Review of a minibinder against a bacterial class III aminotransferase-fold enzyme

The surface that the binder covered was a largely nonpolar stretch of helices, strands and loops on a bacterial pyridoxal phosphate-dependent enzyme of the class III aminotransferase fold. The starting design was a helical minibinder of 71 residues. All structures and binding outcomes described here were computed, and none was measured in a laboratory.

Target sequence: MDSVHVGGIGGTFGGNPVACAAALSVLDIMEDEKLPQRAIQIGEKINTMVKGIMNSCPWISGIRGLGAMQGIVIIDKDHEPDKEHTSRIHQYALENGLIMITAGTDGNVIRTLMPLTIRDNELDQSLEILSNALRVP

Starting binder sequence: SKYAEALRKVAEEVRGKENAEIVVKRAQRELSAGKNPKAIIYNVGLYIIIMIEDGEYELAQAVADILRENL

Computed backbone of the complex, before any changes:
């Protein structure tokens, strides 16, 4: 059947098996096998861009996520969560037309929300905005 | 459509949860614009997994149940 299942999400499902089973069931009823591939493709583009700028942006601690919903972790010079810097990045992106959310218990994660229906040219434009936002000091 | 009704019910369920509201309202807008409903729902399904990862177990379960019951 499908070439990819979400069972490779690591330890995410260890906390609540009923909720995990329900989430996996929703994904399975979407029978179009190209949807997982598109989500992975979008996520790979985001990851590649972020990793390409991390040396210039020491406040980026890392990136991790699922498909188009990647989380970019923002820290200060002491490696503590930096909510204020995260807010500046988010606001810059919003002002330039990129809708994202902030996440994490400390408010220091940028969560990308590219729709799976996004066209390649729209995705490229979104990545440029995101790159510029992440460079905001 | 069944997708619009499912998303309406999800929107009611996530009321007051700012991040989830943003995700769902975007899904509703995409559906109204004629975008592929299976792609829209799949992306909401990925967000359910993110909610679980963030410890929002009850909300994630409720949203997943609504989608399963209506689709």
């Amino acid at each position: 059947m499908d070439s990819v299942h979400v069972g490779g999400i690591g330890g995410t499902f260890g906390g609540n098996p009923v909720a995990c089973a329900a989430a996996l069931s929703v994904l399975d009823i979407m029978e179009d096998e190209k949807l997982p591939q598109r989500a992975i493709q979008i996520g790979e583009k985001i990851n590649t861009m972020v990793k390409g700028i991390m040396n210039s942006c020491p406040w980026i601690s890392g990136i991790r996520g699922l498909g188009a919903m990647q989380g970019i972790v923002i820290i200060d010079k002491d490696h503590e969560p930096d909510k204020e810097h995260t807010s500046r990045i988010h606001q810059y992106a919003l002002e330039n037309g990129l809708i994202m959310i902030t996440a994490g218990t400390d408010g220091n994660v940028i969560r990308t929300l590219m729709p799976l229906t996004i066209r390649d040219n729209e995705l490229d434009q979104s990545l440029e905005i995101l790159s510029n936002a992440l460079r905001v000091p | 459509s069944k997708y619009a009704e499912a998303l309406r019910k999800v929107a009611e369920e996530v009321r007051g949860k700012e991040n989830a509201e943003i995700v769902v309202k975007r899904a509703q807008r995409e559906l109204s614009a004629g975008k592929n409903p299976k792609a829209i729902i799949y992306n909401v399904g990925l967000y359910i997994i993110i909610m679980i990862e963030d410890g929002e177990y009850e909300l994630a379960q409720a949203v997943a149940d609504i989608l399963r019951e209506n689709l």

In the starting model, the binder's second helix lay along target Ile99, Ile101, Leu113 and Pro115. Its third helix crossed the middle of the site, including target Leu27, Met30, Leu66, Met69 and Leu116, and its fourth ran beside target residues from Gly15 to Val26. Every edit below was made to the binder and judged against the working design, meaning the best one up to that point.

Design 1. Leu46→Trp + Asp54→Gln was predicted to be deleterious, and the binder could no longer be placed reliably on the target. Both positions were in the third helix, where Leu46 had packed against target Leu27 and Asp54 had only grazed target Arg111. A bulky indole may have crowded the leucine's site, or the lost negative charge near the arginine may have mattered. The two effects could not be separated.

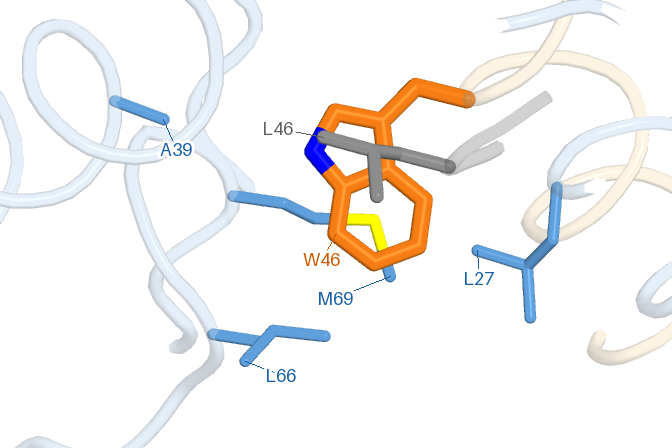
Leu46→Trp near target Leu27, Ala39, Leu66 and Met69, with the old side chain gray, the new one orange and target residues blue. The close-ups each come from a single predicted structure, whose polar contacts are dashed; a bond that most other predictions lack is treated as absent in the text.

Design 2. Leu71→Gln was predicted to be strongly deleterious. This last residue of the binder had made only marginal contact with target Ile29 and Met30, yet the glutamine variant had no dependable binding pose. A polar amide may have suited those nonpolar neighbors poorly, although such light contact hardly explained so large a loss.

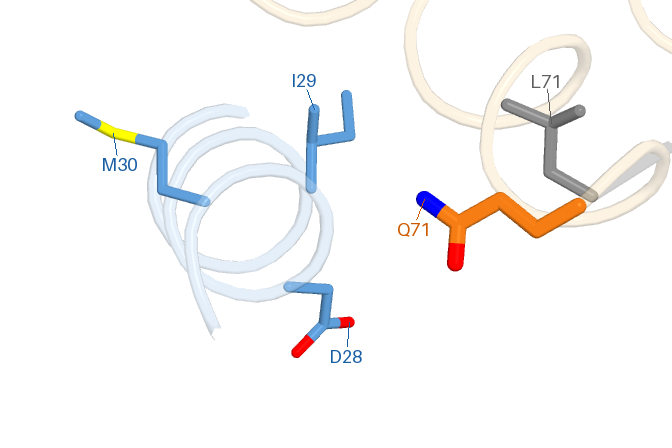
Leu71→Gln beside target Asp28, Ile29 and Met30.

Design 3. Leu71→Tyr was predicted to be deleterious, and its placement on the target was also uncertain. Tyrosine offered a nonpolar ring near target Ile29 and Met30, which might be why it cost less than glutamine. Neither replacement matched the aliphatic leucine, which stayed.

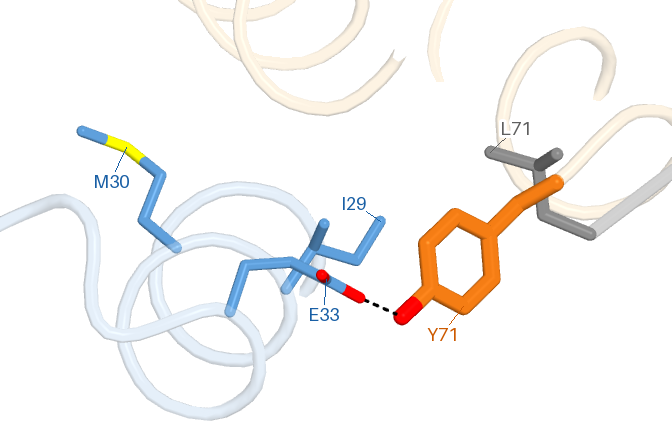
Leu71→Tyr beside target Ile29, Met30 and Glu33.

Design 4. For Arg68→Lys, the predicted effect was deleterious. From the fourth helix, the arginine had both leaned on target Ser25 and hydrogen-bonded to it, whereas the lysine variant gave no trustworthy pose. Since the charge was unchanged, the reach or hydrogen-bonding geometry of the guanidinium group probably made the difference.

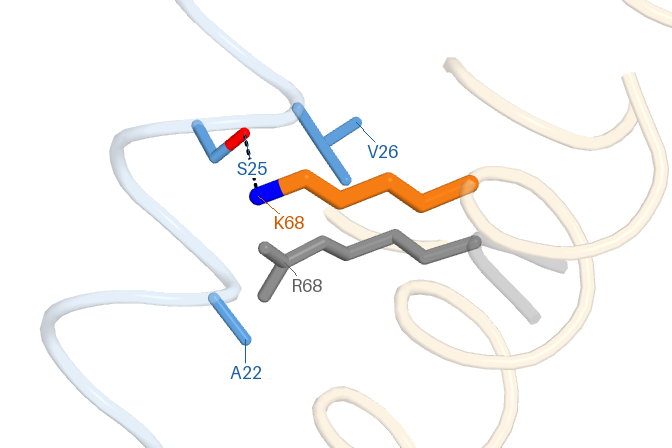
Arg68→Lys near target Ala22, Ser25 and Val26.

Design 5. Ala64→Arg was predicted to be deleterious and left the binding pose unresolved. The alanine, also in the fourth helix, had sat against target Ala22. Helices that meet through methyl groups approach closely, so there was probably little room for a long, charged side chain.

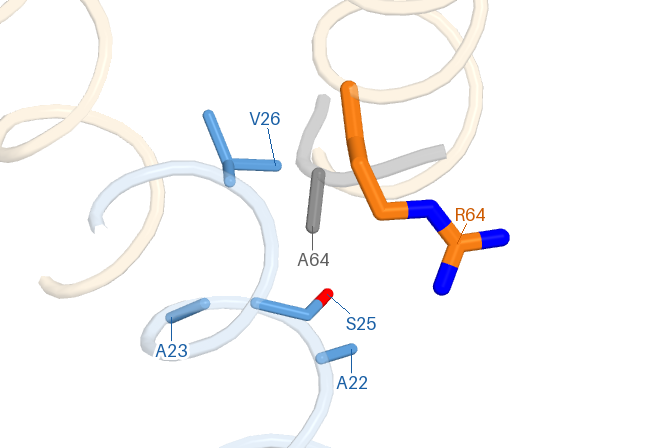
Ala64→Arg facing target Ala22, Ala23, Ser25 and Val26.

Design 6. Asn43→Gln was predicted to be strongly beneficial and became the working design. In the third helix, the asparagine had contacted only target Leu116. Glutamine kept that contact, reached target Met69 and formed a hydrogen bond to the backbone of target Met114. The extra methylene apparently carried the amide far enough to find a polar partner while adding packing against nonpolar side chains.

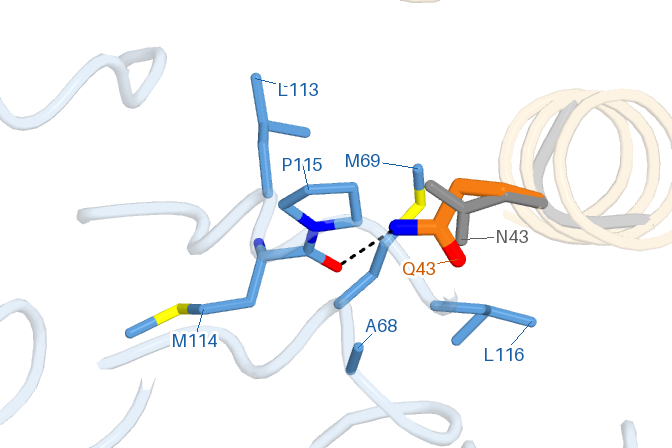
Asn43→Gln among target Ala68, Met69, Leu113, Met114, Pro115 and Leu116.

Design 7. Ile50→Val, made with Gln43 in place, was predicted to be deleterious. Valine touched target Met69 and Arg111 just as isoleucine had, but contacts changed elsewhere. Binder Ile49 and Ile52 picked up target Phe13, while binder Tyr57 lost target Gly15 and binder Gln61 lost both its packing on target Val18 and its hydrogen bond to the target Ala19 backbone. Shortening this third-helix side chain may have altered how the fourth helix was seated.

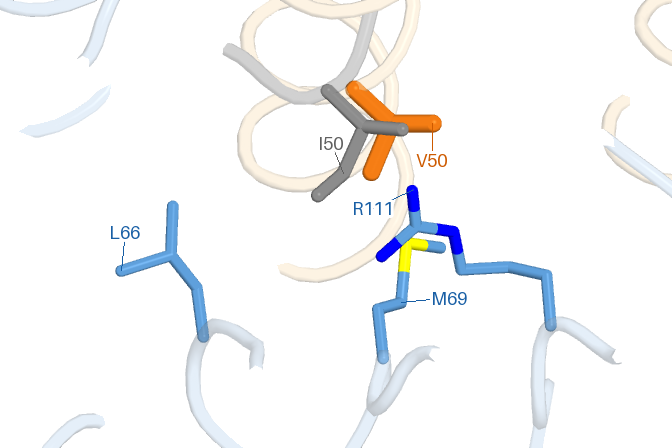
Ile50→Val near target Leu66, Met69 and Arg111.

Design 8. A strongly deleterious effect was predicted for Asn36→His. Both side chains merely brushed target Thr117 from the loop before the third helix, so direct contact did not explain the result. Farther along the binder, Ile48, Ile49 and Ile52 gained target Val26, Ile9 and Phe13, respectively, while Tyr42, Ile52 and Tyr57 lost target Leu27, Cys20 and Gly15. Asparagine often caps the start of a helix, and losing such a cap was one possible cause.

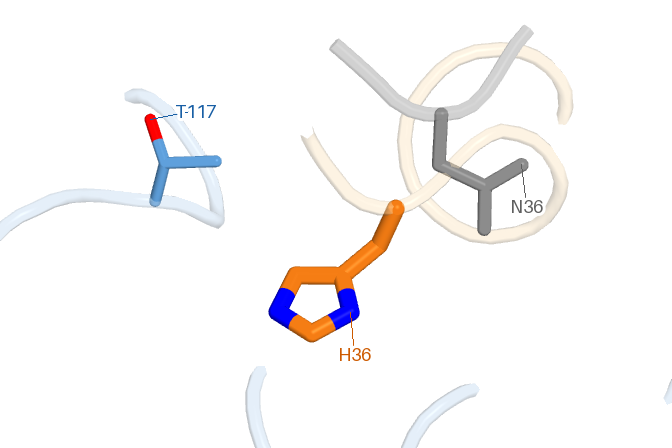
Asn36→His next to target Thr117.

Design 9. Arg26→Glu + Ile49→Leu was predicted to be strongly beneficial, and both edits joined Gln43 in the working design. In the second helix, Arg26 had hydrogen-bonded to the backbone of target Ile99 and Leu113; glutamate gave up those bonds and rested against Ile99. In the third helix, leucine kept the isoleucine's contact with target Leu66 and added target Ala23. Leucine's different branching and greater helix propensity may have improved the fit, but neither edit was tested alone, so the gain belonged to the pair.

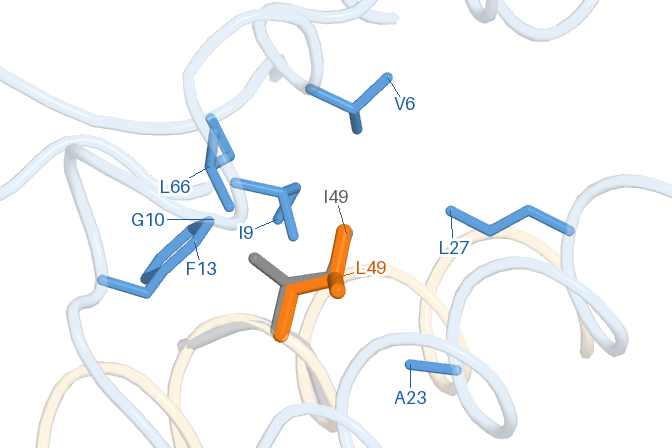
Ile49→Leu among target Val6, Ile9, Gly10, Phe13, Ala23, Leu27 and Leu66.

Design 10. Tyr47→His was predicted to be strongly deleterious. From the third helix, the tyrosine had spanned target Met69 and Ile101. Histidine reached only Met69, and neighboring binder Leu46 lost target Leu27. The smaller, more polar ring seemed unable to cover this nonpolar patch.

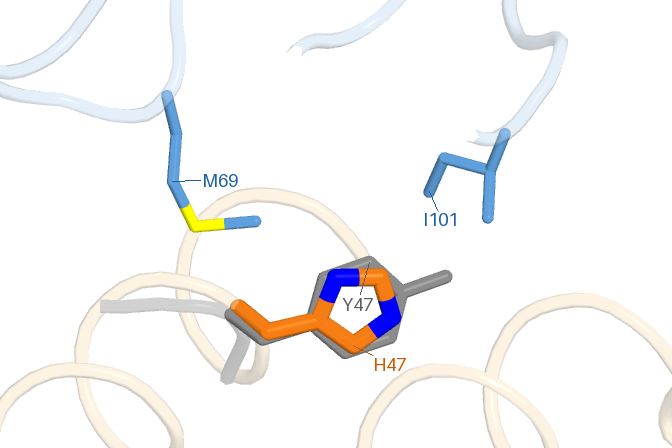
Tyr47→His against target Met69 and Ile101.

Design 11. Tyr57→Trp was predicted to be neutral and was not carried forward. The tyrosine, early in the fourth helix, had lain over target Gly15 and Asn16, while tryptophan contacted only Asn16. This loop evidently tolerated a larger aromatic ring but offered it nothing extra.

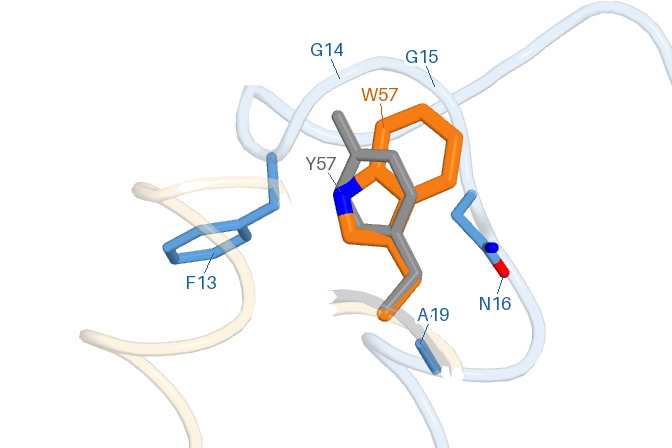
Tyr57→Trp near target Phe13, Gly14, Gly15, Asn16 and Ala19.

Design 12. Glu30→Tyr was predicted to be strongly deleterious. The second-helix glutamate had packed against target Pro115 and hydrogen-bonded to target Thr117; tyrosine kept only the packing. The binder also shifted, so that its Ile41, Tyr42 and Gln43 lost target Met30, Leu27 and Leu116, respectively. New contacts from binder Ile48 and Leu49 to target Val26, and from binder Ile52 to target Ala22, did not compensate. The lost hydrogen bond, the ring's bulk or both may have unseated this end of the interface.

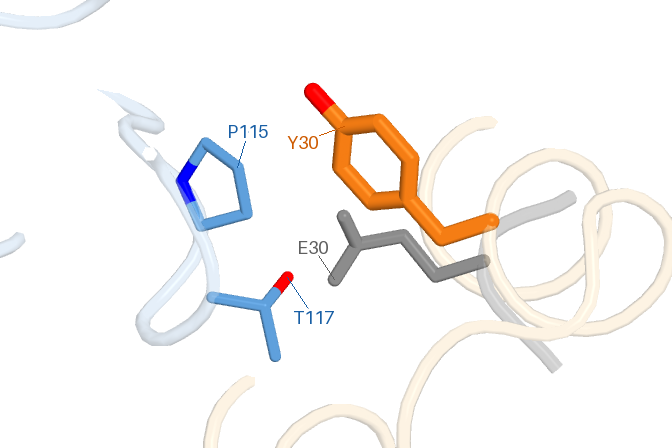
Ile-free loop residues Pro115 and Thr117 of the target beside Glu30→Tyr.

Design 13. The prediction for Ile22→Leu was deleterious. Leucine, in the second helix, preserved the contact with target Ile101 and added target Ile99, but binder Tyr47 lost its own contact with Ile101. The isoleucine's shape may have let both binder residues share that target side chain, an arrangement apparently worth more than the new contact.

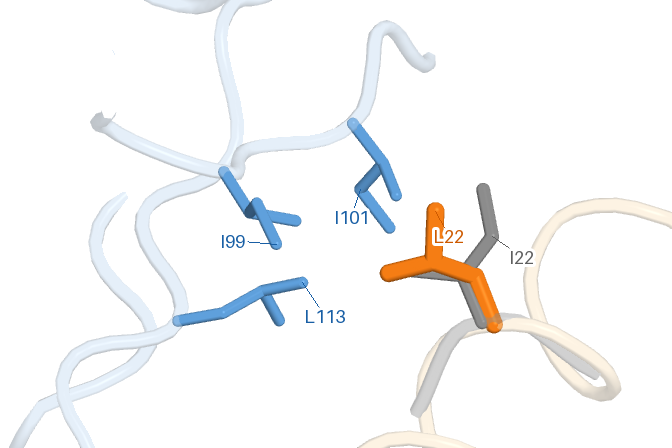
Ile22→Leu near target Ile99, Ile101 and Leu113.

Design 14. Ala64→Ile was predicted to be deleterious. Isoleucine met target Ala23 instead of Ala22, while binder Leu46, Ile48 and Tyr57 lost target Leu27, Ala23 and Asn16, respectively. With a nonpolar replacement faring poorly as well as the earlier arginine, size looked like the likely constraint at this position.

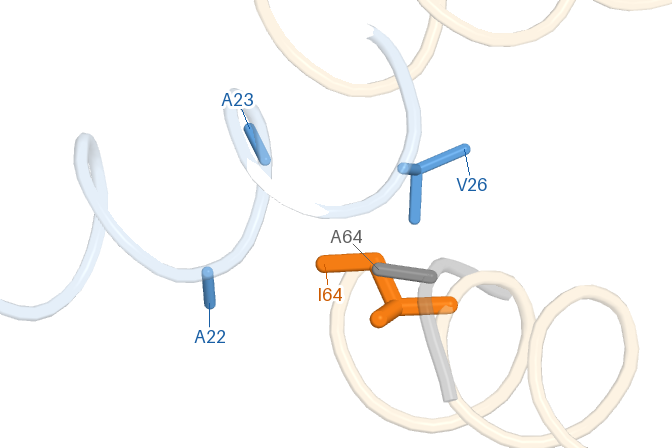
Ala64→Ile facing target Ala22, Ala23 and Val26.

Design 15. Glu53→Ser + Leu67→Ser was predicted to be strongly deleterious, with no credible pose remaining. Glu53, in the third helix, had scarcely reached target Phe13, whereas Leu67, in the fourth, had packed against target Val26. Removing that nonpolar contact was a plausible cause, and serine also favors helices less than either original residue. The loss could not be assigned to either edit alone.

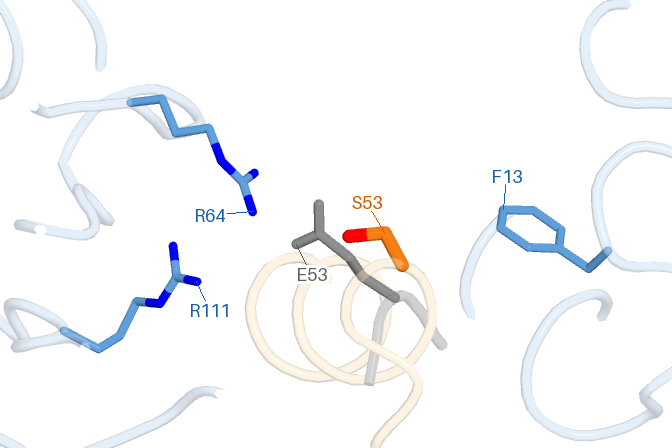
Glu53→Ser near target Phe13, Arg64 and Arg111.

Design 16. Glu26→Gln was predicted to be neutral, so glutamate stayed. Glutamine traded the packing on target Ile99 for a hydrogen bond to the backbone of target Leu113. The even exchange suggested that position 26 did not require a negative charge.

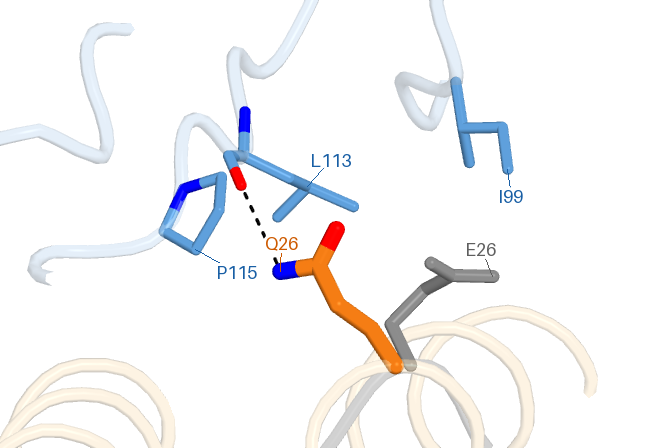
Glu26→Gln near target Ile99, Leu113 and Pro115.

The best design overall was design 9, carrying Arg26→Glu + Asn43→Gln + Ile49→Leu. It was predicted to bind far better than the starting design, and its interface was modelled with confidence.

Final binder sequence: SKYAEALRKVAEEVRGKENAEIVVKEAQRELSAGKNPKAIIYQVGLYILIMIEDGEYELAQAVADILRENL

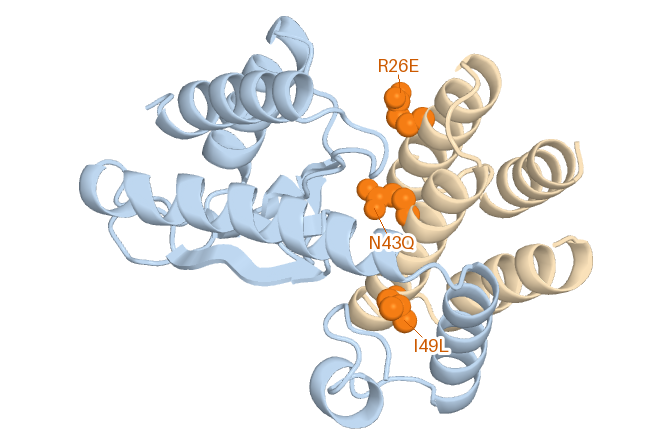
The final complex, with the target pale blue, the binder pale orange and the side chains that differ from the start shown as orange spheres.

The predictions favored a binder whose third helix filled the nonpolar center of the site. Binder Tyr42 and Leu46 covered target Leu27, Leu49 and Ile50 covered target Leu66, and the large ring of Tyr47 bridged target Met69 and Ile101, with binder Ile22 beside it. Polar side chains were favored where they reached a partner on the target loop: glutamine at binder position 43 for the Met114 backbone, and glutamate at 30 for Thr117. Binder position 64 appeared to need a small residue, while 26 accepted glutamate or glutamine and 57 accepted tyrosine or tryptophan.

The predictions argued against adding bulk at binder positions 30 and 64, or shrinking the side chains at 47 and 50. They also favored keeping binder Asn36, Arg68 and Leu71, although none had a prominent contact in the final model. Evidence for keeping Leu46 and Leu67, and for Leu49 over isoleucine, came only from paired edits and was less certain.